# Minibinder replacements against a ketosteroid isomerase-like protein

The target was a ketosteroid isomerase-like protein from Micrococcales.

Target sequence: MSADLTATTLRYYAMVDAGDVDGVIDWFAPEATYWRPGYPPMVGREALREFYGGERVIEYGAHTVEDLLVDGDRVAVRGRFEGELKDGSTARLGFADFLRYDGDGRVVERRSYFDTPAV

Starting binder: DILEEYLEVFELIFAAFLRNLMKIFKKFLKKIRKSSPEVREDIKKETKKKFKRYYKDFLKNLDFLIKELKKKLN

Backbone model:
Amino acid sequence: MSADLTATTLRYYAMVDAGDVDGVIDWFAPEATYWRPGYPPMVGREALREFYGGERVIEYGAHTVEDLLVDGDRVAVRGRFEGELKDGSTARLGFADFLRYDGDGRVVERRSYFDTPAV
Amino acid sequence: DILEEYLEVFELIFAAFLRNLMKIFKKFLKKIRKSSPEVREDIKKETKKKFKRYYKDFLKNLDFLIKELKKKLN
Repeated sequence: MSADLTATTLRYYAMVDAGDVDGVIDWFAPEATYWRPGYPPMVGREALREFYGGERVIEYGAHTVEDLLVDGDRVAVRGRFEGELKDGSTARLGFADFLRYDGDGRVVERRSYFDTPAV
Repeated sequence: DILEEYLEVFELIFAAFLRNLMKIFKKFLKKIRKSSPEVREDIKKETKKKFKRYYKDFLKNLDFLIKELKKKLN
């Protein structure tokens, strides 16, 4: 039975916020690529585990999904994030994610965008 | 089963909320231990503000989850 991509996508944000690194990595396909601003492309589960397991600068926080659109194997998300960084500073930003799922309900491509200006 | 999938999402949303509260309270305890008496009321107020904000975030995510579930049941 194919997973509902709305639920699957919402589960990702909840797993990140819950600190469930193993669940987050399982959500990605083994060969997945994640393009995140400020980082080189992260390819494969080893790179993703290094990121979610240690390199991520966020200590804790909450994603709130405000819009979610599904078209076939693609999902677009818009929302906000509020959290504290490991250095103690506060982060508040808007985000967008563009996702492509494989036939097993795992993400093969993810592109993140943030509304925080570099200017 | 669609209902089971959405129950799983709720379980994780709730777990994420609890983790945030625990992180906030742990930080509060560290701050109080090292604080002078005159700043303790401010530390308490800051902590309660954070609790209220993450509770609002939890409610927003619950509202969104219910909205999406309703679309699937229509």

All structures and effects on binding here were predicted by computer, not measured.

## Y54K

Y54K, in the binder's second helix, left the modelled interaction about as strong, and the mutant was not kept. Tyrosine had rested against target Y60, G61, A62 and E82. Lysine gave up that packing but retained the hydrogen bond to the E82 backbone, suggesting that the ring was dispensable.

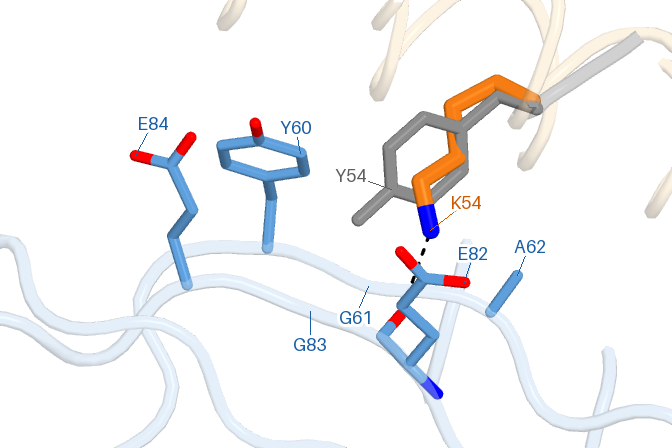
Y54K near target Y60, A62 and E82, with the old side chain gray, the new one orange and target residues blue. Dashes in these pictures mark polar contacts in a single prediction; the discussion ignores those that don't recur across predictions.

## V9D

With V9D in the first helix, the modelled interaction became much weaker. Valine had nestled against target A7, L10 and R11, whereas aspartate reached only R11, forming a salt bridge. Binder I2, E5 and Y6 also lost contacts with target D4. A charge probably suited this largely nonpolar patch poorly, and it was dropped.

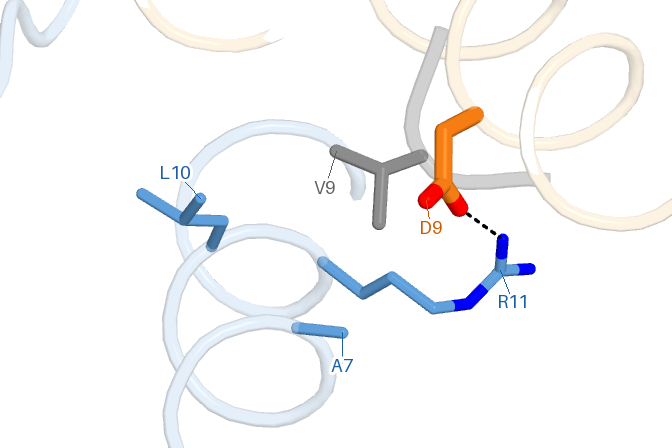
V9D beside target A7, L10 and R11.

## D57I

D57I, in the second helix, strengthened the modelled interaction and became the parent sequence. Aspartate had lain against target A62 and T64, close to the similarly charged E82. Isoleucine kept only the A62 contact, so the gain plausibly came from relieving repulsion.

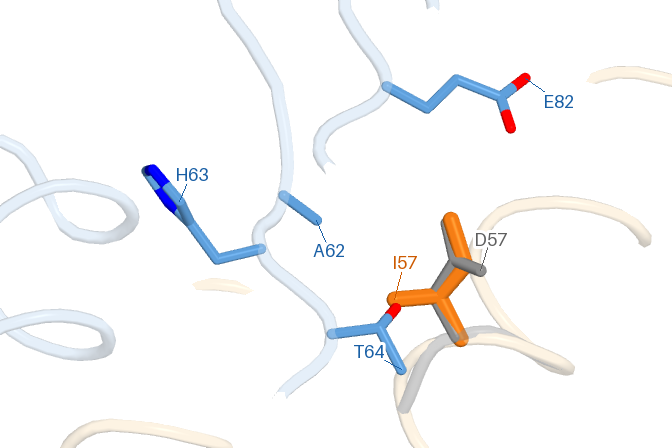
D57I with target A62, T64 and E82.

## E5K, I57R and F64Y

This mutant had a weaker modelled interaction and was set aside. Binder K5 lost the hydrogen bond to the target D4 backbone. Binder Y64 bonded to the target L68 backbone but no longer lay against E66 and D67. Binder R57 gained a salt bridge to target E82 while approaching the positive R80. No single replacement could be blamed.

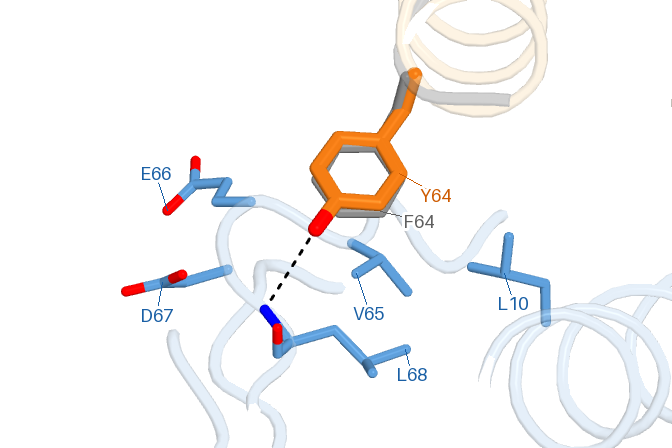
F64Y beside target L10 and V65 to L68.

## D1S, E5Q and K60E

Together, D1S, E5Q and K60E made the modelled interaction stronger, and all entered the parent sequence. Binder Q5 kept the hydrogen bond to the target D4 backbone and added another to that of S2. Binder S1 just grazed target M1, and position 60 loosened its contact with target T64. Removing negative charge near target D4 may have helped, though no replacement was tested alone.

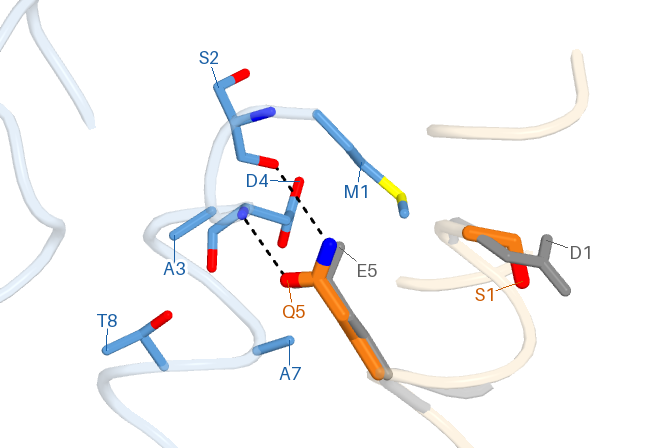
E5Q and D1S with target M1, S2, A3 and D4.

## V9E, A15G and N20S

The modelled interaction weakened sharply with V9E, A15G and N20S, which were discarded. Binder E9 bonded to the target R11 backbone but lost A7, echoing V9D. Binder S20 lacked asparagine's hydrogen bond to the target G61 backbone, and G15 lost a faint touch on target A18. The acid at position 9 was a likely contributor, although glycine can also destabilize a helix.

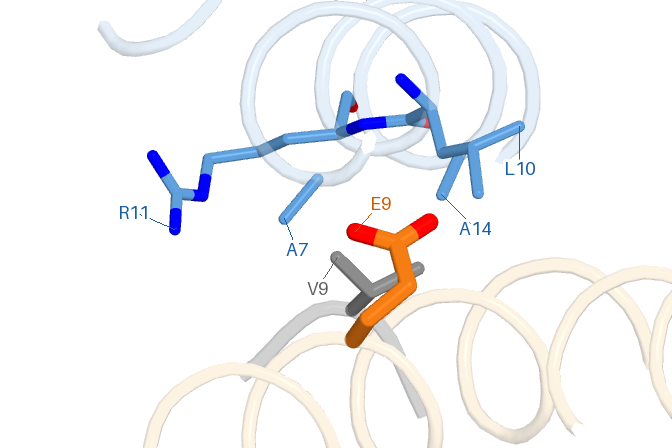
V9E among target A7, L10, R11 and A14.

## Y6F, E8W and K72F

A far weaker modelled interaction followed Y6F, E8W and K72F, so the parent sequence stayed. Without its hydroxyl, binder residue 6 lost its hydrogen bond to target D4, along with its A7 contact. Binder F72 traded a salt bridge with D4 for contact with target A3, while W8 settled against target R11. The added aromatic contacts apparently could not make up for the polar bonds to D4.

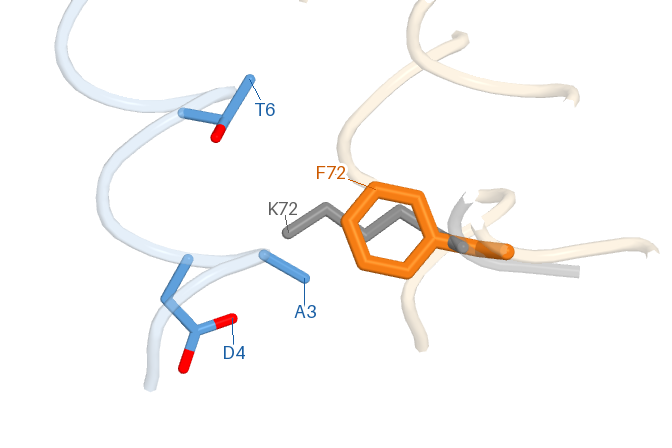
K72F near target A3, D4 and T6.

## Q5I, N20Q and L65I

These replacements greatly weakened the modelled interaction and were not retained. Binder I5 could not reproduce glutamine's hydrogen bonds to the target S2 and D4 backbone. Binder Q20 still bonded to target G61 but left Y60, and position 65 remained marginal beside target L10. Binder I2, V9 and L12 also shed contacts, hinting that the first helix sat less snugly.

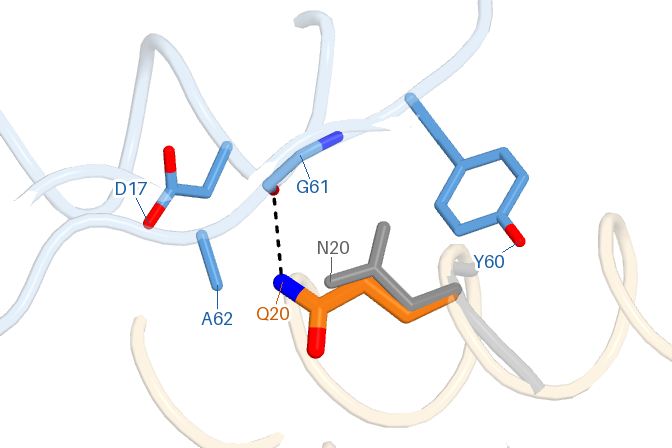
N20Q with target D17, Y60, G61 and A62.

## A16G

A16G made no clear difference to the modelled interaction and was not adopted. Alanine had fitted against target D17 and A18, which glycine only brushed. Binder N20 gained packing with target G61, perhaps offsetting the missing methyl group.

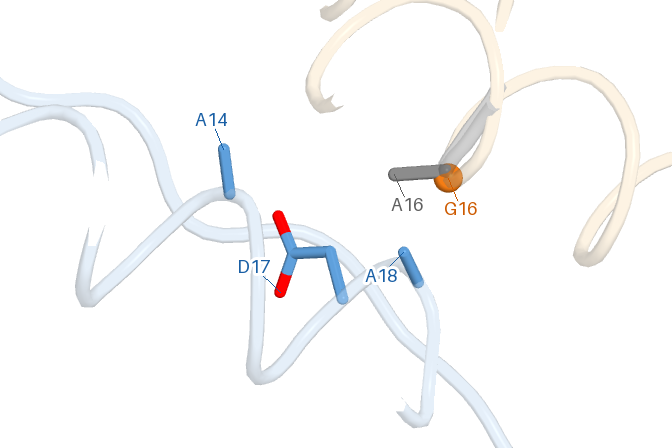
A16G opposite target A14, D17 and A18.

## R53K

The modelled interaction held steady with R53K, and the parent sequence kept arginine. Lysine preserved the packing and salt bridge with target E82, although it lay near the positive R92. Either basic side chain seemed adequate here.

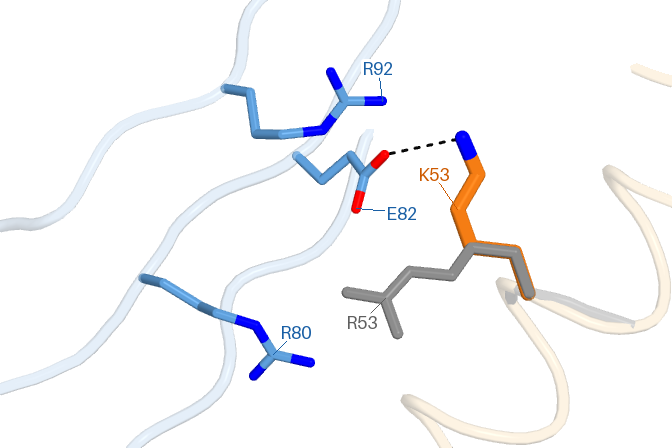
R53K beside target R80, E82 and R92.

## I57L

I57L left the modelled interaction essentially unchanged, so isoleucine stayed. Leucine touched target E82 as well as A62. This fitted the idea that shedding aspartate's charge had mattered more than the exact hydrophobic shape.

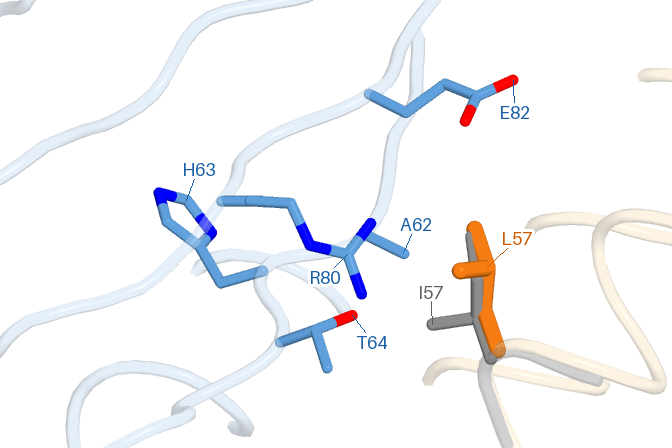
I57L with target A62, T64, R80 and E82.

## Q5L, R19K and E68R

Combining Q5L, R19K and E68R gave a weaker modelled interaction, and none was carried forward. Binder L5 lost the hydrogen bonds to the target S2 and D4 backbone, while K19 lay against target A18 as arginine had. Binder R68 gained hydrogen bonds to target T6 and the L68 backbone. The loss at position 5 may have outweighed those gains.

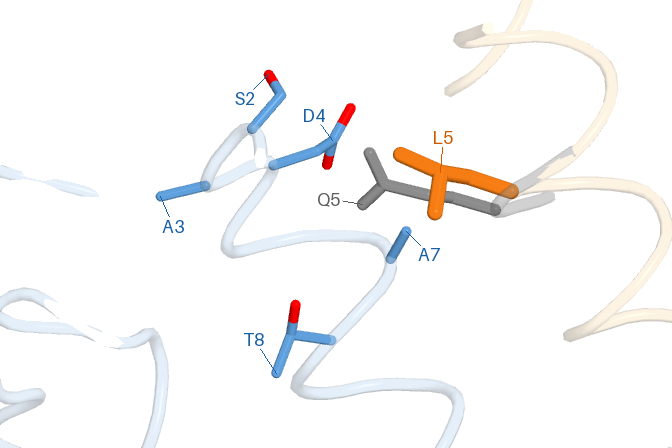
Q5L near target S2, D4 and A7.

## Q5N

Q5N alone weakened the modelled interaction and was dropped. Asparagine carries the same amide as glutamine on a shorter chain, and it only skimmed target D4 and A7. The bonds to the target S2 and D4 backbone disappeared, as did binder I2's contact with D4. Position 5 therefore seemed to need reach as well as polarity.

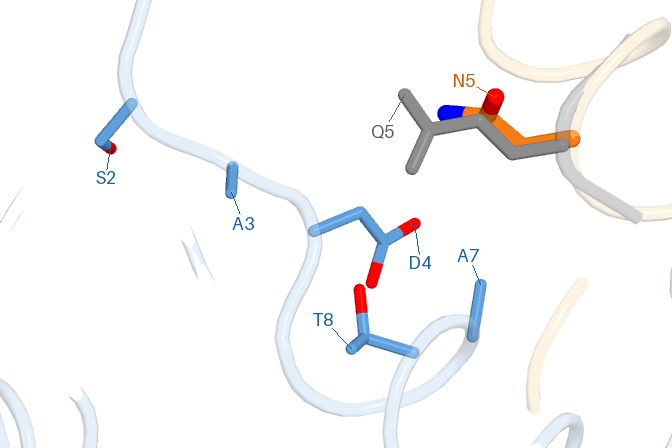
Q5N beside target S2, D4 and A7.

## A15E

With A15E, the modelled interaction was about the same, and the parent sequence was retained. Glutamate made fuller contact with target A18 than alanine had but found no charged partner, consistent with a tolerant position at the interface edge.

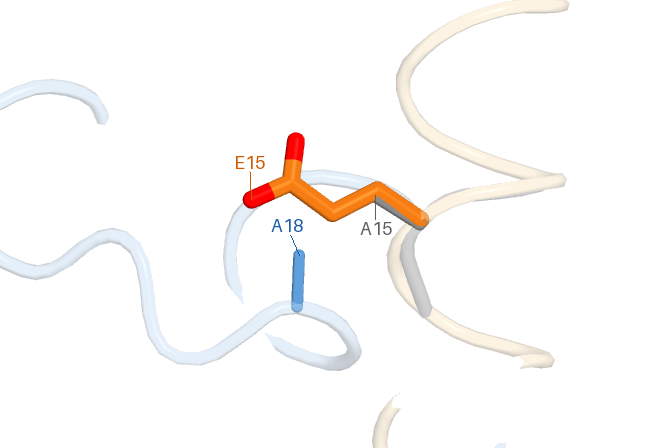
A15E next to target A18.

## Y6E, L12A and K27Y

The modelled interaction got weaker with Y6E, L12A and K27Y, which were left behind. Binder E6 put a negative charge where tyrosine had bonded to target D4. Binder A12 still touched target A14 but fell short of R11 and M15. Binder Y27 gave up lysine's packing with target Y60 and salt bridge to E84. Any of these changes could have contributed.

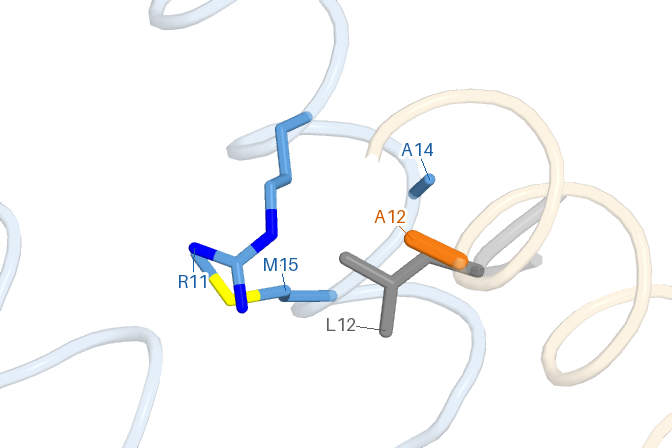
L12A opposite target R11, A14 and M15.

## E11R, K27R and K30R

E11R, K27R and K30R produced a stronger modelled interaction and were all kept. Binder R27 left target Y60 and E84 for a salt bridge with E59 and a hydrogen bond to the L85 backbone. Binder R30, whose lysine had made no lasting contact, also paired with E59, while binder K23 let go of it. Binder position 11 stayed clear of the target. The arginines at E59 offered a plausible explanation, but their effects were not separated.

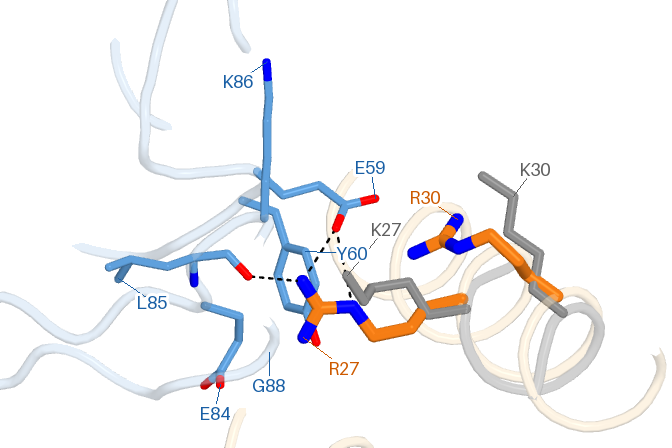
K27R and K30R with target E59, Y60, E84 and L85.

## The resulting design

The best design carried D1S, E5Q, E11R, K27R, K30R, D57I and K60E. Its modelled interaction was much stronger than the starting binder's, and its interface was predicted with confidence.

Final sequence: SILEQYLEVFRLIFAAFLRNLMKIFKRFLRKIRKSSPEVREDIKKETKKKFKRYYKIFLENLDFLIKELKKKLN

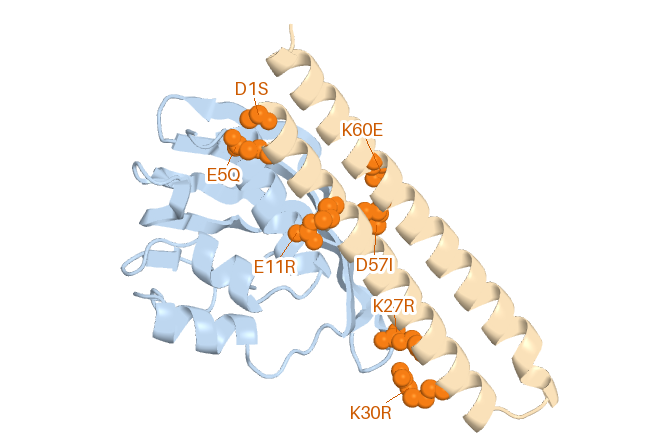
The final complex, with the target pale blue, the binder pale orange and side chains that differ from the start as orange spheres.

## What the predictions favored

Around target D4, the predictions favored hydrogen-bonding and positive side chains: binder Q5, long enough to reach the backbone, together with Y6 and K72. Along the adjoining target helix, they favored nonpolar V9 against A7 and L10. Binder L12, N20 and F64 also held the interface, against target M15, G61 and L10 respectively, but were replaced only in combinations.

Near the target's acidic strands, the favored pattern was arginine at binder 27 and 30 facing E59, a basic residue at 53 facing E82, and isoleucine or leucine at 57 over A62. Binder positions 15, 16 and 54 each tolerated the single replacement tried.

The predictions argued against an acid at binder 9 or 57, a shorter or nonpolar residue at 5, and the loss of polar partners for target D4. A new salt bridge did not by itself ensure stronger predicted binding, particularly when existing packing was lost.